# A minibinder against a YhcH/YjgK/YiaL family protein

The target is a YhcH/YjgK/YiaL family protein from Bacillales. Its binding site combines strands, loops and short helical segments, with hydrophobic side chains set among polar and charged ones. All structures and binding effects described here are computed, not measured.

Target sequence: MIISDVKHFEQERHLWPAAVARGIDYILNRNLGDAELGRYDLEGDNGHLMYANVQESVTRPREEQIPESHRVYTDIQFLVSGEERLCFYRLNDQSIIVDNKFESHDIAFYESDPDQLETDILLKPGMFAVCFPSDIHRPNCLITESTTNKKIVIKIHKDLLHL

Starting binder, 68 residues: QISLDSPEFQRLVREHPELFVKDGRPMTEAELRRFVMSFNAIQRYRGLAPPSDQAELRAQVREILRDQ

The two are predicted to dock like this:
Amino acid sequence: MIISDVKHFEQERHLWPAAVARGIDYILNRNLGDAELGRYDLEGDNGHLMYANVQESVTRPREEQIPESHRVYTDIQFLVSGEERLCFYRLNDQSIIVDNKFESHDIAFYESDPDQLETDILLKPGMFAVCFPSDIHRPNCLITESTTNKKIVIKIHKDLLHL
Amino acid sequence: QISLDSPEFQRLVREHPELFVKDGRPMTEAELRRFVMSFNAIQRYRGLAPPSDQAELRAQVREILRDQ
Repeated sequence: MIISDVKHFEQERHLWPAAVARGIDYILNRNLGDAELGRYDLEGDNGHLMYANVQESVTRPREEQIPESHRVYTDIQFLVSGEERLCFYRLNDQSIIVDNKFESHDIAFYESDPDQLETDILLKPGMFAVCFPSDIHRPNCLITESTTNKKIVIKIHKDLLHL
Repeated sequence: QISLDSPEFQRLVREHPELFVKDGRPMTEAELRRFVMSFNAIQRYRGLAPPSDQAELRAQVREILRDQ
């Protein structure tokens, strides 16, 4: 898990994987914050190495979100507008997959365990989180009330990160 | 995103109950609620456009349920 923001991006970019830094560069240089909702191919044939989803969603209570992970792609979750609680924990031997869709959708869902300690990230506009395959996470949680969020999700293929 | 109580989803469950079967029986409300949550998560993760009509909703639901 990496948590950062655009205010400090230029100072800190050399500390991150090159593909993560390029993902943020695409958001800023192509002005994706103002782009229409949809998919934007960035690197590789039909964007298979890197692409962006510009999307909107309504945040919901944490208990309405299932813990999830991905195998092929690492996400940059960049908040354009609204606010979001992103809950996560690190993959461990106690993680139980209850629905495995890695082959078809690059996603698996995990058992909600009330005894599993999670870390909460409070995302504000201009902040982003990098979710690696080893980050089991609950996106789209409300902080205090439901908001309609605009979000850019950069998908980075594991080959660009040597994973 | 859809909800368990949305008219579009309730119509789908009513008209196509054969899609919402687990272990030879109809899905419970809790199982349907979990399915709705996973459907919305896949929509967001994949960046899929919301279904524009019942046929598209049914097709997307069938695809996600087939992957078992």

The binder's helix 2 lies against target residues including I66, H105, D106, I107 and F109, while helix 3 reaches target K101 and S104. Each trial mutates the template, meaning the best design so far, and is compared with it. Mutations always refer to the binder.

## The face of helix 2

Trial 1 makes M37N+Y45M. Binder M37 rests on target E64 and I66. Binder Y45 lies against target H70, D106, I107 and K155, with hydrogen bonds to D106 and, through its backbone, to N53 and K155. The result is a large predicted loss, with no reliable placement of the binder. Losing a hydrophobic contact, a hydrogen-bonding ring, or both could be responsible.

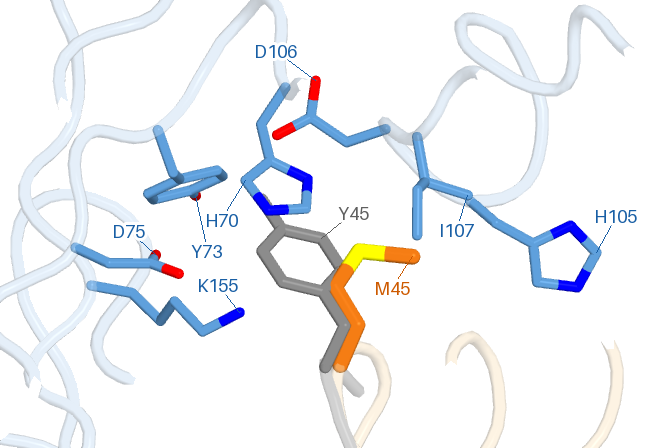
Y45M overlaid on the template pose, with the old side chain gray, the new one orange, and target residues including H70, D106 and K155 blue. Here and below, any dashes link polar atoms that lie close in one sampled model; some don't hold up in repeat predictions, and the text doesn't count them.

Trial 2, A41K+R44M, changes an alanine that touches target F109 and an arginine that touches target N140. Predicted binding is reduced, and the binder's position becomes uncertain. Lysine may crowd the phenylalanine, or methionine may suit polar surroundings poorly; the trial cannot separate the two.

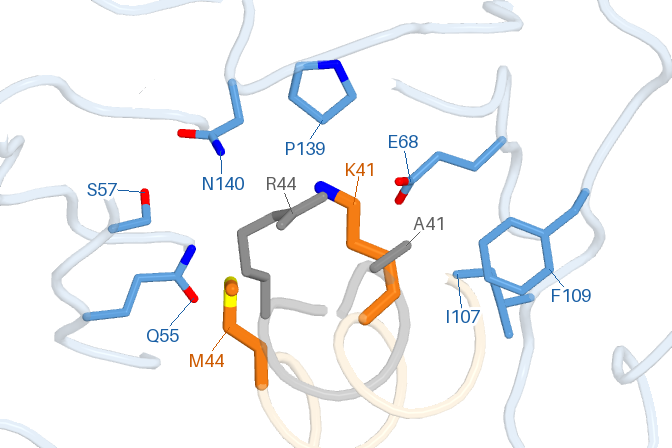
A41K+R44M near target E68, F109 and N140.

In trial 3, R46P replaces an arginine lying against target H105. The variant is predicted to bind much more weakly and has no dependable pose. Proline lacks the backbone amide hydrogen that helices use, so it probably distorts helix 2.

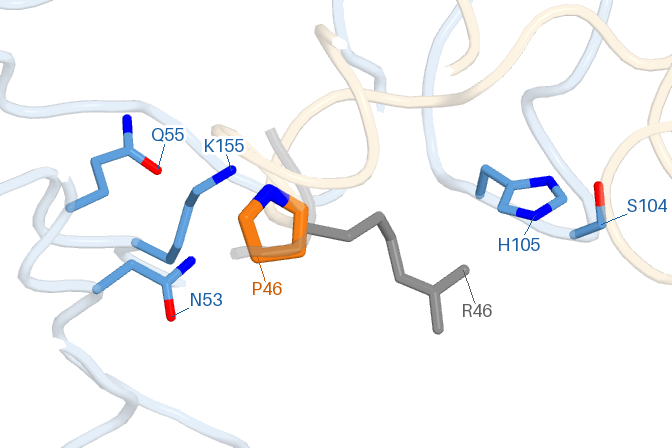
R46P overlaid on the template pose, near target N53 and H105.

## Contacts from the helices and chain ends

Trial 4, D67T, alters a helix 3 aspartate that hydrogen-bonds to target S104. Predicted binding is greatly reduced. The new contacts cannot be assigned, but threonine removes a negative charge near target K101, and its branching may disturb the helix end.

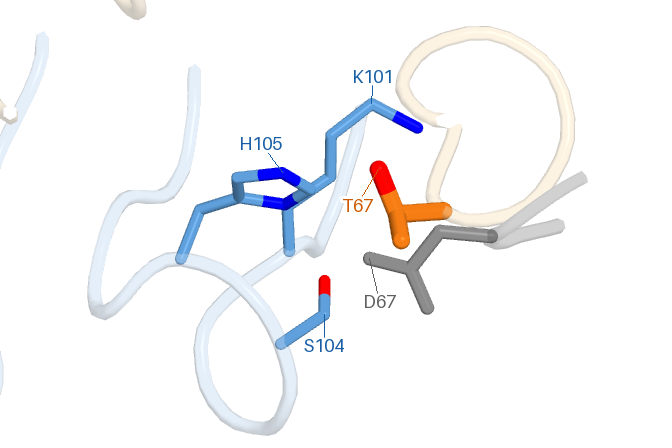
D67T overlaid on the template pose, near target K101, S104 and H105.

Trial 5 makes Q68P at the binder's last residue, which only grazes target D99 and K101. Predicted binding is essentially unchanged, and the template is retained. Proline settles against target S104, while binder D67 loses its hydrogen bond there. Either the new contact compensates, or that bond alone does not explain trial 4.

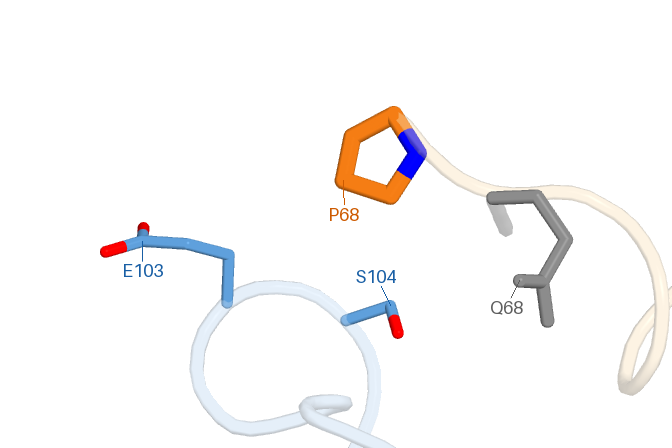
Q68P near target E103 and S104, with the template overlaid on the new pose.

Trial 6, Y45R, replaces the helix 2 tyrosine that bonds to target D106 and lies against H70, I107 and K155. A predicted loss follows, without a trustworthy pose. Arginine could in principle pair with aspartate, but it may lack the shape this pocket needs or be repelled by target K155.

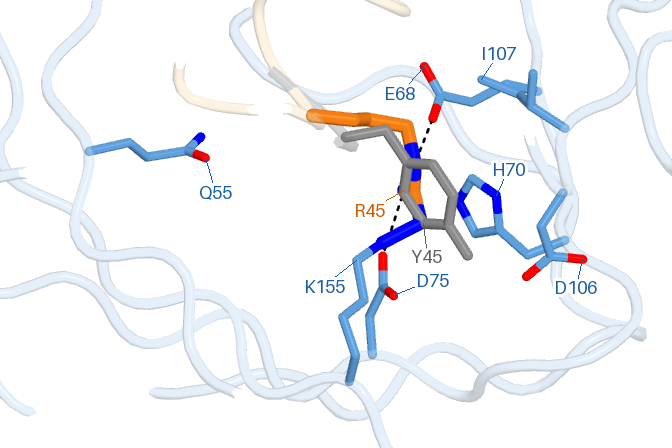
Y45R among target H70, D106, I107 and K155.

Trial 7 introduces I64F in helix 3, where the isoleucine backbone hydrogen-bonds to target K101. The predicted loss is large, and the binding geometry is unresolved. Phenylalanine offers the same backbone, so the ring may instead upset the packing that positions it.

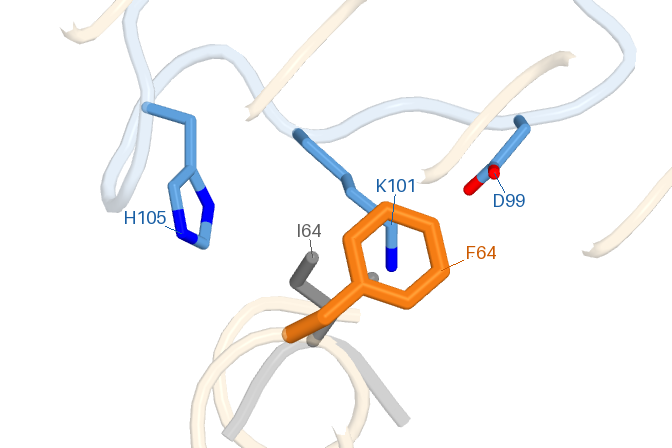
I64F overlaid on the template pose, near target D99, K101 and H105.

In trial 8, Q68L replaces the terminal glutamine that brushes target D99 and K101. This variant is predicted to bind more weakly. No firm pose emerges, though a hydrophobic side chain plausibly fits this charged edge poorly.

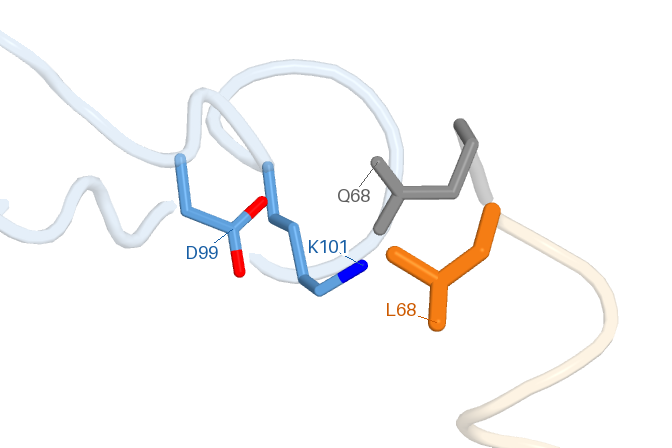
Q68L beside target D99 and K101.

Trial 9, R46K, exchanges the helix 2 arginine on target H105 for another long, positive residue. Predicted binding stays about the same, and the mutation is not kept. Lysine also lies against the histidine, suggesting that arginine's guanidinium group is dispensable.

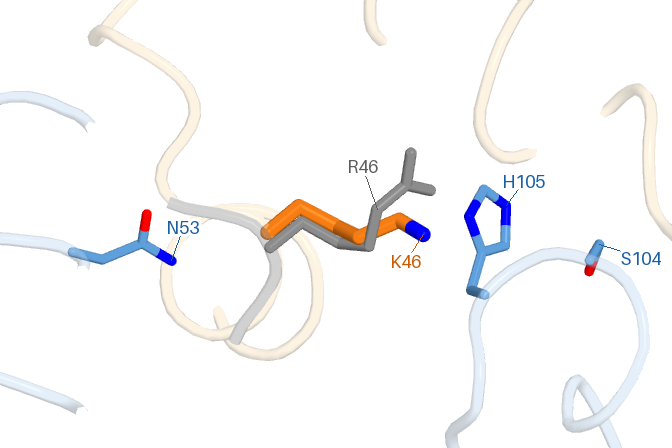
R46K near target N53, S104 and H105.

Trial 10 combines Q1A+R46K. Binder Q1 hydrogen-bonds to the backbone of target V58, and binder R46 touches target H105. Predicted binding is reduced, and the pose is uncertain. Since R46K alone is neutral, Q1A is the likely cause, perhaps because alanine's side chain cannot form that bond.

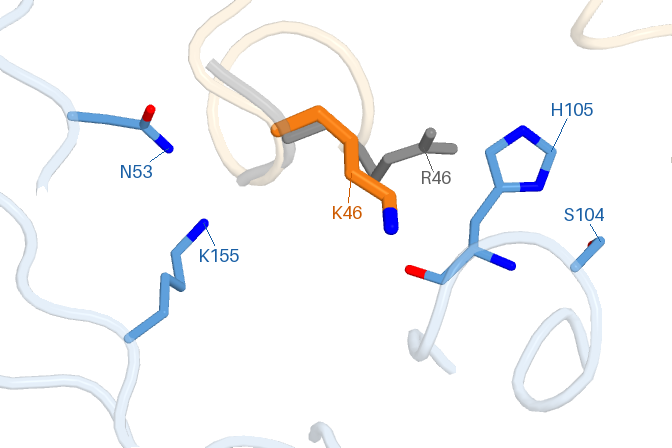
The R46K mutation of trial 10, near target N53, H105 and K155.

## Positions outside the contact surface

Trial 11 makes A55D+Q60R at helix 3 positions with no persistent target contact. The pair gives a predicted gain and enters the template. Neither new residue engages the target steadily, so contacts do not explain the result. The added charges might stabilize the helix, but neither mutation can be credited alone.

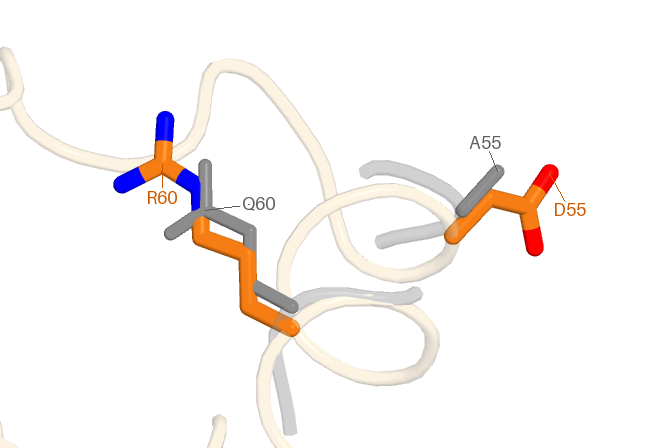
A55D+Q60R, with no target residue near enough to draw.

Trial 12, V21T, changes a loop valine that also lacks lasting contact with the target. The variant is predicted to bind more tightly and becomes the template. Threonine makes no steady target contact either, so any effect is presumably indirect, perhaps through a hydroxyl group that suits the loop.

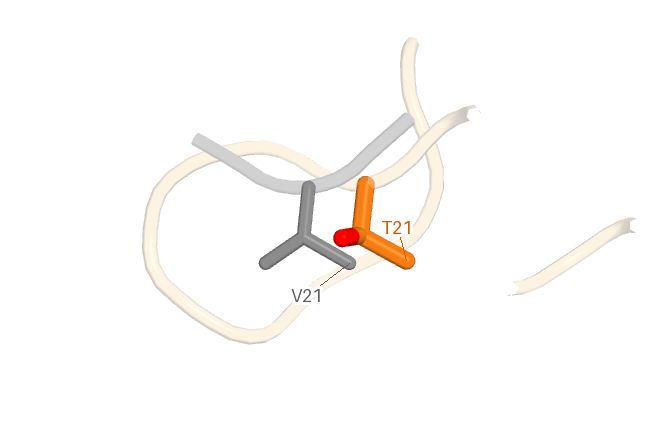
V21T, with no target residue within drawing range.

## The C-terminus and the end of helix 2

Trial 13 places Q68F at the terminus, where glutamine lightly touches target D99 and K101. Predicted binding is sharply reduced. Phenylalanine merely skims the same residues. Binder E63 gains a hydrogen bond to target H105, while binder R44 loses its backbone bond to target Q55. As with leucine, a bulky hydrophobic group seems to find little to bury against, a problem that compact proline may escape.

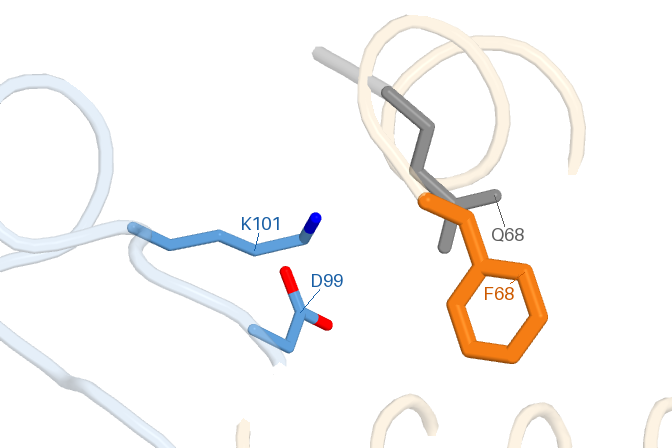
Q68F beside target D99 and K101.

Trial 14, R46S, shortens the side chain resting on target H105. The outcome is a predicted loss. Serine leaves the histidine and scarcely reaches target N53. Binder R44 trades its contacts with target Q65 and N140 for a salt bridge to E68. Binder Y45 loses its bond to target D106 but gains a backbone bond to N53, and binder Q1 settles on target V58. A longer residue at position 46 may be needed to hold helix 2 in register.

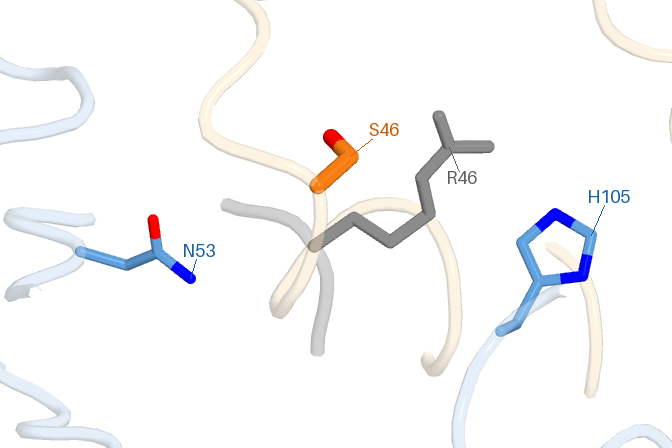
R46S near target N53 and H105.

Trial 15 makes A41L+R46K, at residues touching target F109 and H105, respectively. The variant is predicted to bind far more weakly and cannot be placed reliably. R46K is neutral on the starting template, which points to leucine. Together with trial 2, this suggests there is little room beside target F109.

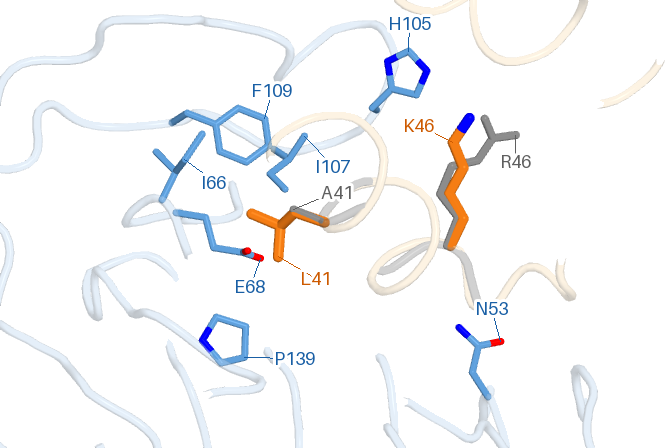
A41L+R46K overlaid on the template pose, near target I66, H105 and F109.

In trial 16, R46E reverses the charge of the residue against target H105. Predicted binding is improved, and the mutation joins the template. Glutamate keeps the packing and adds a hydrogen bond to the histidine, which also gains one from binder E63. Reach combined with a hydrogen-bond acceptor would explain the series: arginine and lysine offer reach alone, serine is too short, and proline disrupts the helix.

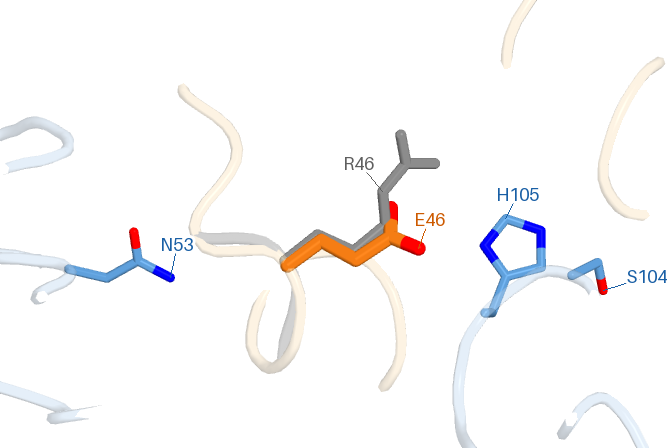
R46E near target N53, S104 and H105.

Trial 17, Y45W, enlarges the ring that lies against target H70, D106 and K155 and bonds to D106. A large predicted loss results. Tryptophan keeps target H70 but leaves D106 and K155 for E68, Q77, P139 and V153, hydrogen-bonding to E68 and, through its backbone, to N53. These new partners apparently cannot replace the fit of tyrosine.

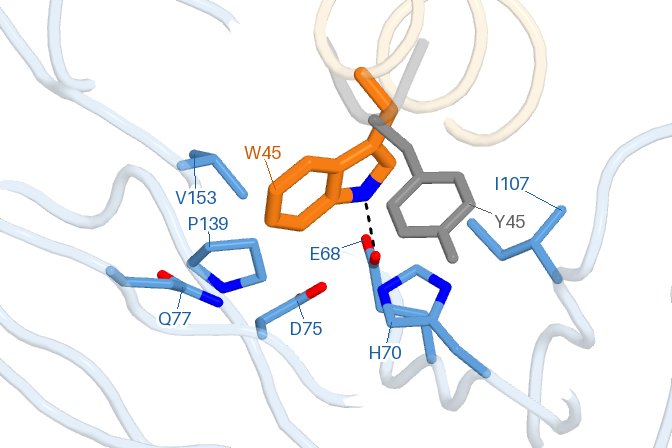
Y45W among target E68, H70, Q77, P139 and V153.

## The interface as a whole

The best design comes from trial 16 and carries V21T+R46E+A55D+Q60R. It is predicted to bind much more tightly than the starting binder, and its interface is modelled with confidence.

Final binder: QISLDSPEFQRLVREHPELFTKDGRPMTEAELRRFVMSFNAIQRYEGLAPPSDQDELRARVREILRDQ

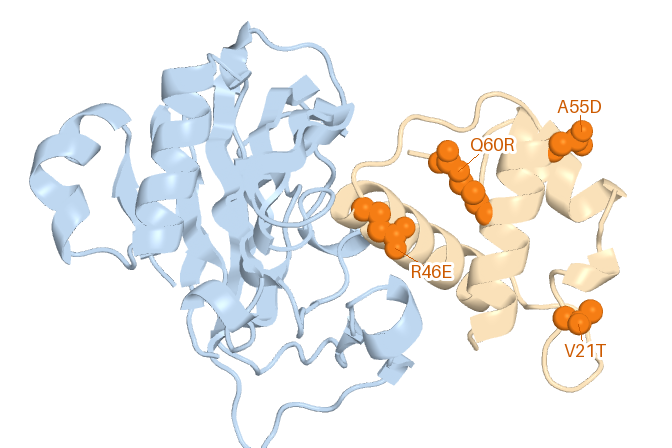
The final complex, with the target pale blue, the binder pale orange, and the side chains of V21T+R46E+A55D+Q60R as orange spheres.

The predictions favor an interface carried by helix 2. Binder R34 and M37 cover target I66, while binder S38, A41 and I42 cover target F109, with position 41 apparently best kept small. Binder R44 reaches target Q55, Q65 and N140. Position 45 favors tyrosine, bonded to target D106, and position 46 favors glutamate, which shares target H105 with binder E63.

At the edges, the predictions favor keeping binder Q1 for target V58, binder D67 for target K101 and S104, and isoleucine at position 64. Away from the target, they favor V21T and the A55D+Q60R pair. They argue against proline or serine at position 46, arginine or tryptophan at 45, larger residues at 41, phenylalanine at 64, threonine at 67, and bulky hydrophobic side chains at the C-terminus.